User: The target is the beta subunit of an aromatic-ring-hydroxylating dioxygenase from Alphaproteobacteria, and the binder is a 69-residue minibinder.
Target sequence: MTKNNRSGDNQSAFGELLFVREVEQFLFYEVGLLDDRRFEDWTDLFTEDGYYWAPAEINQPDPASGVSLFFDDVPMMRIRFARLRHPRVHSQIPPSRTSHSISNVTAKRSGTGDRVEVEARFQMLDYRPGHDQRAFGGKYEYVLSRGDGGRFRIASKKAVIINCDDVHLPVAVPF
Starting binder sequence: MTKQEKLSIEVEETLQELAELIEENGATIETKRKVAKRLFKLLEKMEAEGLKDDAIWEKTFNIVDRVLN

Predicted starting complex, target first:
């Protein structure tokens, strides 16, 4: 540990590793909430003006310009999950069981340093009793903000599955 | 009229208003967001009061489905 003063590269590299690891832990927690069906806790990760977007078209530049598999602001998330949980709905499908896996996480601070731009790859298994298990995979893009106490919140999450423009049976749990 | 029956009537009137808003303005993203806010507040009230009227719950979720789709 004697020759680390050639540049700030070692300190910068360790700082970057710790930063990316912190981001990874948040992403693992975020999708873990979905897998544990803690949907209200998941929704609470979003900022007041935050949104979740899964486009249904390749290279769709914004949610207004095309069709989406999901496009939810916070109120929309809340009614979606209220619908999903309610025992009195006559057309209720057995609950989906999911497993999300995240890899290839990159993160960088943007602008003033209170925003973090994150990219990742993901795979998701989705099983509804009585149906074939489905597998989805694709790319996540996040804008995170750092709130009080240094906790991350989600300003936006975009999930692009590789077959987003295919015909899909209904998907209950977000990607 | 019971408290449950009064709530059922109140919910039905609100749902009619929200359905008309969608019909008048179309199912635009902006309209859906406005309706979603009101639907969530309605759902909170229905849960807090323990509304048992299954027909009203189904009508409510039919409007939710129009907004989600």
């Amino acid at each position: 540990m004697t020759k680390n003063n050639r540049s700030g590269d070692n300190q910068s590299a360790f700082g970057e590793l710790l930063f990316v690891r912190e981001v990874e832990q948040f992403l693992f927690y975020e999708v873990g909430l979905l897998d544990d069906r803690r949907f209200e806790d998941w929704t609470d990760l979003f900022t007041e003006d935050g949104y979740y977007w899964a486009p249904a078209e390749i290279n769709q530049p914004d949610p207004a310009s095309g069709v989406s598999l999901f496009f939810d602001d916070v109120p929309m998330m809340r009614i979606r999950f209220a619908r999903l949980r309610h025992p009195r709905v006559h057309s209720q499908i057995p609950p989906s069981r999911t497993s999300h896996s995240i890899s290839n996480v990159t993160a960088k601070r943007s602008g003033t340093g209170d925003r973090v731009e994150v990219e990742a790859r993901f795979q998701m298994l989705d099983y509804r009793p009585g149906h074939d298990q489905r597998a989805f995979g694709g790319k996540y893009e996040y804008v995170l903000s750092r709130g009080d106490g240094g906790r991350f919140r989600i300003a936006s999450k975009k999930a692009v599955i590789i077959n987003c423009d295919d015909v899909h049976l209904p998907v209950a749990v977000p990607f | 009229m019971t408290k449950q029956e009064k709530l059922s009537i109140e919910v039905e009137e609100t749902l009619q208003e929200l359905a008309e808003l969608i019909e008048e303005n179309g199912a635009t993203i902006e309209t859906k967001r406005k309706v979603a806010k009101r639907l969530f507040k309605l759902l909170e009230k229905m849960e807090a009061e323990g509304l048992k009227d299954d027909a009203i719950w189904e009508k409510t979720f039919n409007i939710v489905d129009r907004v989600l789709n």
Where does the binder sit?

Advisor: On a patch of the target built largely from helices. Its middle is greasy, with P63, A64, F71, P75, M76, I79 and A82, and its edges are charged, with R78, R80, R83 and R88 on one side and D73 on the other. The binder covers it with helix 2, helix 3 and the loop after them. From helix 2, I29, A36, K37, L39, F40 and L43 lie over the greasy stretch, while R33 pairs with the target's D73. From helix 3 come W57, F61, V64, D65 and V67, then L68 from the loop. The structures and the effects on binding all come from a prediction model; they are plausible estimates, and nothing here has been measured.

User: Trial 1 is W57->D, on the binder's helix 3. What happens?

Advisor: The change is predicted to bind much more weakly, so the starting design remains the current lead. W57 lies against the target's H86 and R88. D57 has no reliably placed side chain in the model, so no contact can be credited to it. The likely reason is size: aspartate is far too small to replace the broad aromatic surface of tryptophan.

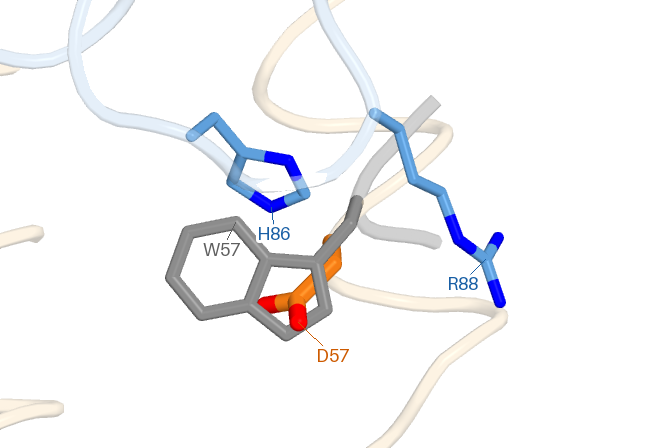
W57->D near the target's H86 and R88, with the old side chain in gray, the new one in orange and the target's residues in blue. The close-ups each come from a single predicted structure, whose polar contacts are dashed; the discussion ignores those that don't recur across predictions.

User: Trial 2 is E47->K, near the end of helix 2. It swaps a negative charge for a positive one.

Advisor: This one is predicted to bind more tightly, and it becomes the current lead. The contacts don't say why. E47 only grazes the target's H86, and K47 makes no lasting contact at all. Elsewhere the binder even loses a little, as R33 comes away from the target's F71 and F61 from A82. The gain is best remembered as a prediction without a visible cause.

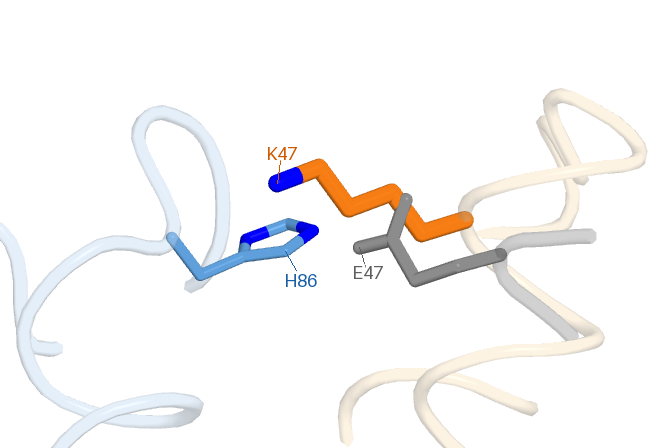
E47->K near the target's H86.

User: Trial 3 is R33->Q, midway along helix 2. The side chain stays polar but loses its charge.

Advisor: Tighter binding is predicted again, so Q33 joins K47 in the current lead. In the previous lead, R33 forms salt bridges with the target's D49 and D73 and rests on P75. Q33 keeps only a contact with D73. Around it, I29 picks up the target's P63 and F61 regains A82, while V67 lets go of I79. Losing two salt bridges would normally look like a cost, and the contacts don't settle why it isn't one here. The small gains by I29 and F61 may contribute.

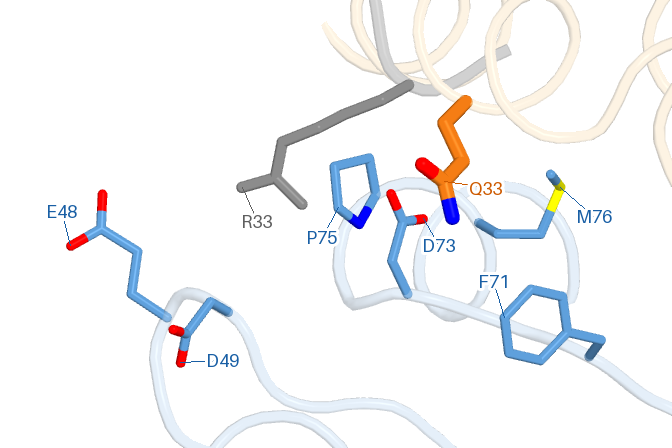
R33->Q among the target's E48, D49, F71, D73, P75 and M76.

User: Trial 4 is L39->I, also on helix 2. Both side chains are greasy and equal in size, but isoleucine branches closer to the backbone.

Advisor: Predicted binding is about the same, and the current lead stays as it is. L39 touches the target's I79, and so does I39. A36 gains a contact with I79 while L68 loses one. Since both side chains are oily and alike in bulk, this spot probably accepts either.

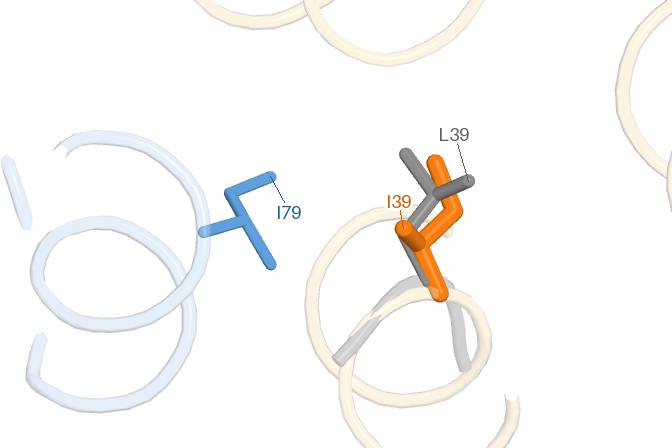
L39->I beside the target's I79.

User: Trial 5 is L43->A, one turn further along helix 2. It keeps the greasy character but removes most of the side chain.

Advisor: It is predicted to bind much more weakly, so L43 stays. The leucine rests on the target's I79, whereas A43 isn't placed with any confidence. Alanine is probably too short to fill the space that leucine occupies.

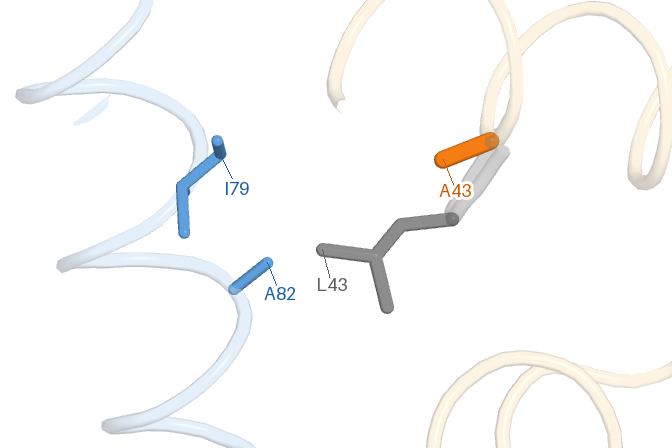
L43->A near the target's I79 and A82.

User: Trial 6 is L43->I, at the same position. This time the bulk is kept and only the shape changes.

Advisor: Even so, the model expects much weaker binding, and the current lead is unchanged. I43 only just reaches the target's I79. Some contacts appear nearby: W57 and L68 both meet R83, and E58 forms a salt bridge with R88. Others go, as I29 leaves P63 and F61 leaves both A82 and R83. Taken with the alanine result, this suggests that position 43 needs leucine's shape as well as its bulk.

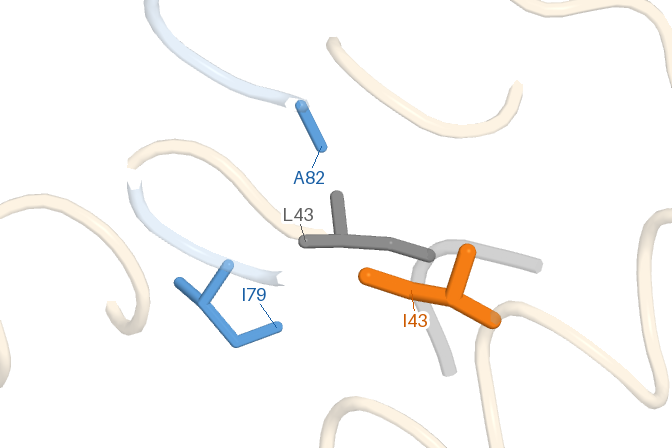
L43->I near the target's I79 and A82.

User: Trial 7 is L68->Q, in the loop after helix 3. A greasy side chain becomes a polar one of similar length.

Advisor: Weaker binding is predicted, so the change is dropped. L68 covers the target's M76, I79 and R80, while Q68 has only a marginal contact with R80. The binder finds some replacements: K32 hydrogen-bonds to the backbone of the target's F71 and touches M76, and N62 hydrogen-bonds to R83. But Q33 loses D73, K37 loses P75 and V64 loses I79. A polar amide is probably a poor partner for the oily surface of M76 and I79.

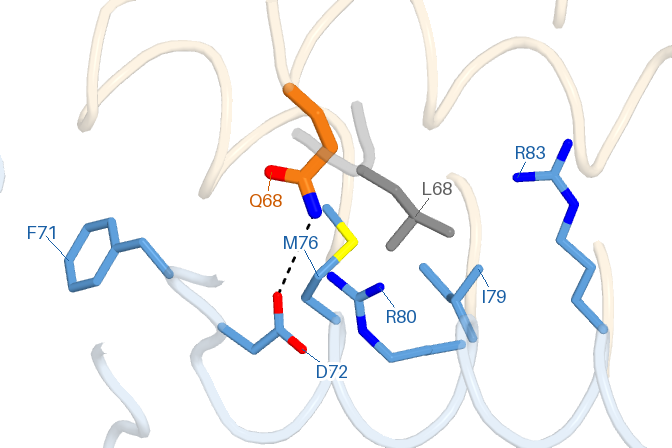
L68->Q among the target's F71, D72, M76, I79, R80 and R83.

User: Trial 8 is Q33->Y, returning to the position changed in trial 3. It brings in a large aromatic ring with a hydroxyl.

Advisor: The prediction is much weaker binding, so Q33 remains. On contacts alone that is surprising. Y33 hydrogen-bonds to the backbone of the target's F71 and touches F71, D73 and M76, where Q33 touches only D73. A36 and V67 also gain I79, and the one listed loss is I29's contact with P63. The contacts don't explain the result, though the ring's bulk may be hard to fit here.

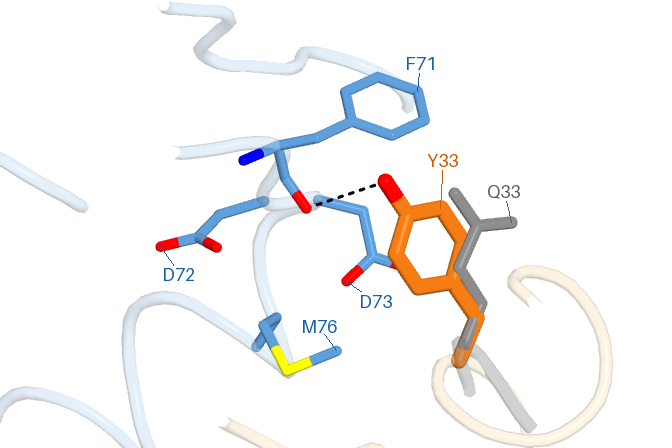
Q33->Y among the target's F71, D72, D73 and M76.

User: Trial 9 is A36->E, near the middle of helix 2. A tiny side chain becomes a long, negatively charged one.

Advisor: Much weaker binding is predicted, and A36 is kept. The alanine sits snugly on the target's P75 and M76, while E36 can't be placed reliably. Glutamate is both larger and charged, which likely makes it a bad match for this close, greasy contact.

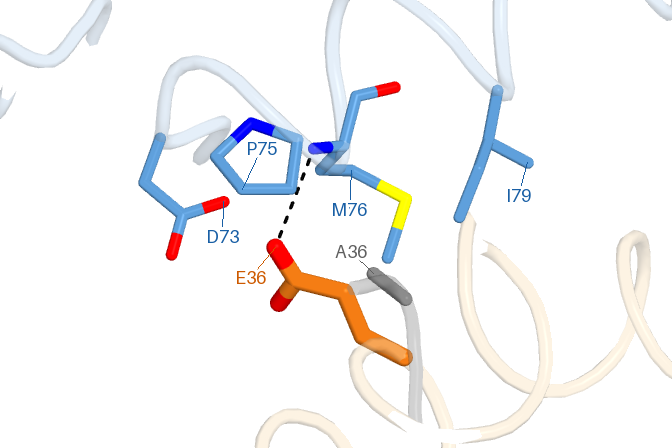
A36->E near the target's D73, P75, M76 and I79.

User: Trial 10 is L43->P, a third replacement for that leucine.

Advisor: Here too binding is predicted to be much weaker, so L43 stays in the current lead. P43 trades the target's I79 for A82. F40 gains P75, and K37 loses it. Proline tends to disrupt a helix, and position 43 lies within one, which is probably a large part of the problem.

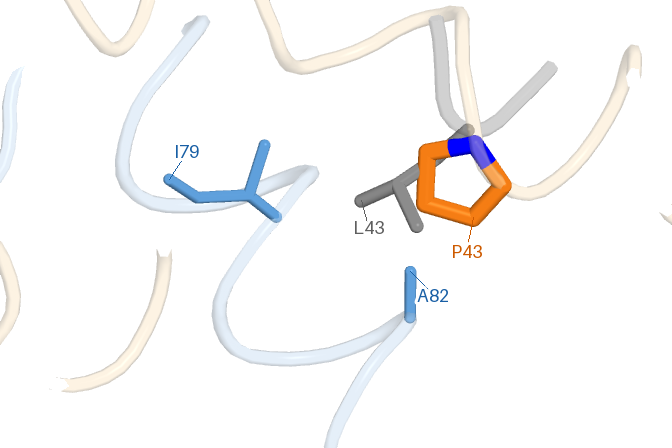
L43->P near the target's I79 and A82.

User: Trial 11 is I29->M, near the start of helix 2. One greasy side chain replaces another, longer and more flexible.

Advisor: It is predicted to bind more weakly, and I29 is retained. The isoleucine touches the target's P63, A64 and F71. M29 keeps F71 and reaches M76, but gives up P63 and A64. V67 gains I79, which doesn't make up the difference in the prediction. The compact isoleucine probably suits this pocket better than a flexible chain.

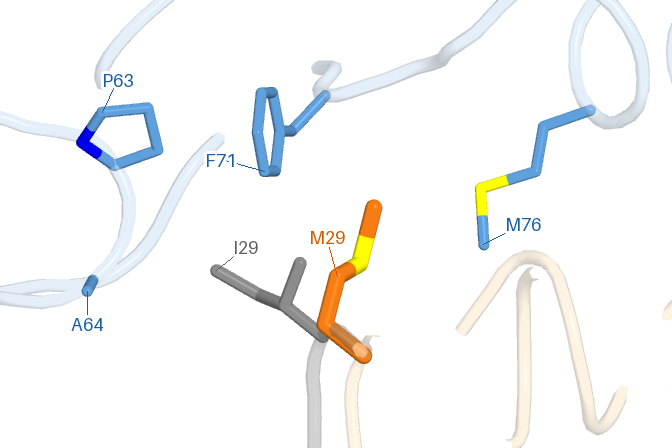
I29->M among the target's P63, A64, F71 and M76.

User: Trial 12 is D53->N, in the loop before helix 3. It removes a negative charge and barely alters the size.

Advisor: No real difference is predicted, so the current lead carries on. Neither D53 nor N53 has a lasting contact with the target, which fits a change that hardly matters.

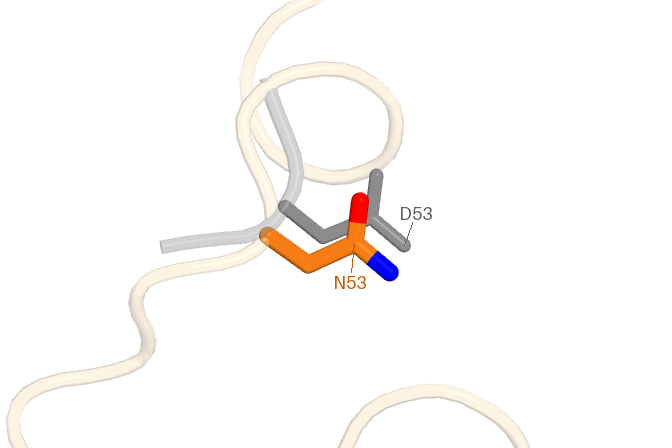
D53->N, with no target residue close enough to be drawn.

User: Trial 13 is E58->S, on helix 3. A long charged side chain gives way to a short polar one.

Advisor: Predicted binding again holds about level, and E58 stays. The glutamate touches the target's V89 and H90, and S58 loses both without replacing them. Those contacts, at the rim of the site, apparently contribute little.

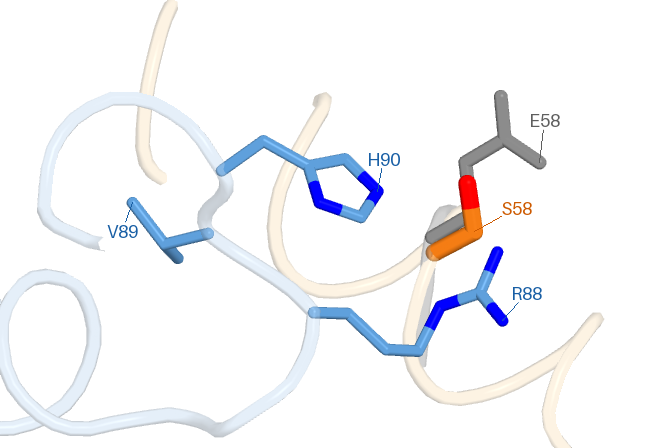
E58->S near the target's R88, V89 and H90.

User: Trial 14 is F40->D, on helix 2. A large aromatic side chain becomes a small, negatively charged one.

Advisor: The model predicts tighter binding, and D40 enters the current lead beside K47 and Q33. F40 lies on the target's R78 and I79. D40 gives up I79 but forms a salt bridge with R78 and also touches P75. Opposite charges attract, so pairing with this arginine plausibly outweighs the lost aromatic contact.

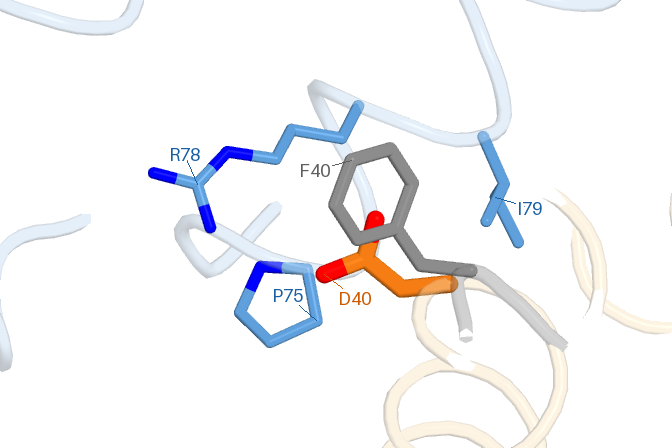
F40->D near the target's P75, R78 and I79.

User: Trial 15 is V64->F, on helix 3. A modest greasy side chain becomes a bulky aromatic one.

Advisor: That is predicted to bind more weakly, so V64 is kept. F64 touches the same target residues as V64, I79 and R83. The neighbors shift instead: L43 moves from I79 to A82, and F61 swaps A82 for V89. The extra bulk probably crowds a spot that valine already fills.

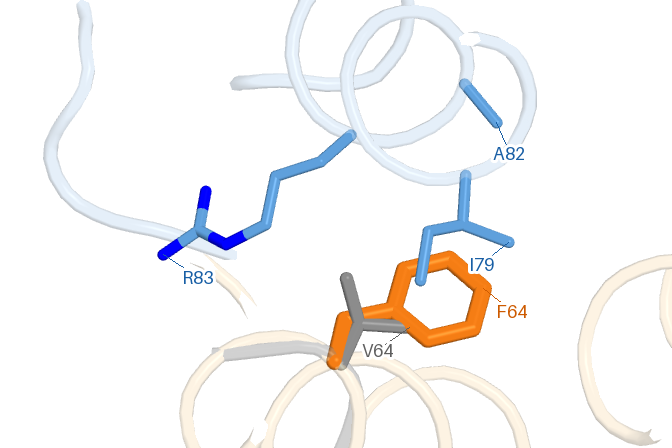
V64->F near the target's I79, A82 and R83.

User: Which design ends up best overall?

Advisor: The one from trial 14, which carries E47->K/R33->Q/F40->D. It is predicted to bind much more tightly than the starting design, and the model is confident about its interface.
Final binder sequence: MTKQEKLSIEVEETLQELAELIEENGATIETKQKVAKRLDKLLEKMKAEGLKDDAIWEKTFNIVDRVLN

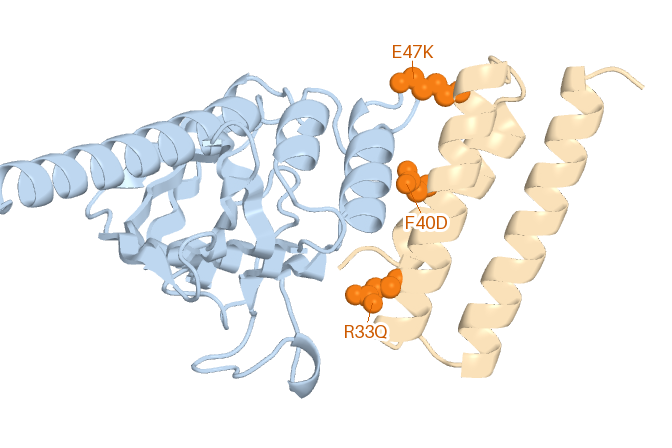
The whole final complex, with the target in pale blue, the binder in pale orange and the side chains that differ from the start as orange spheres.

User: So what does this target want from a binder?

Advisor: The predictions favor a greasy core that fits closely, with charge placed where the target offers a partner. On helix 2, position 43 should be leucine, since alanine, isoleucine and proline are all predicted to be much worse against the target's I79. Position 39 is more forgiving and takes leucine or isoleucine. Position 36 favors a small alanine against P75 and M76, and position 29 a compact isoleucine against P63, A64 and F71. On helix 3, valine at 64 is favored over phenylalanine, and the loop's L68 should stay greasy over M76 and I79.

For charge, the clearest case is aspartate at 40, facing the target's R78. D65 pairs with R83 in a similar way, though no change tests it. At 33, glutamine is favored over both arginine and tyrosine, and lysine is favored over glutamate at 47, but the contacts explain neither preference. W57 is worth keeping over aspartate, though no other replacement is tried and its contacts aren't among those listed for the final model.

What to avoid is a charged side chain at 36, a polar one at 68, extra bulk at 64, and anything that shortens or reshapes L43. A longer contact list is no guarantee either: tyrosine at 33 touches more of the target and is still predicted to bind much more weakly.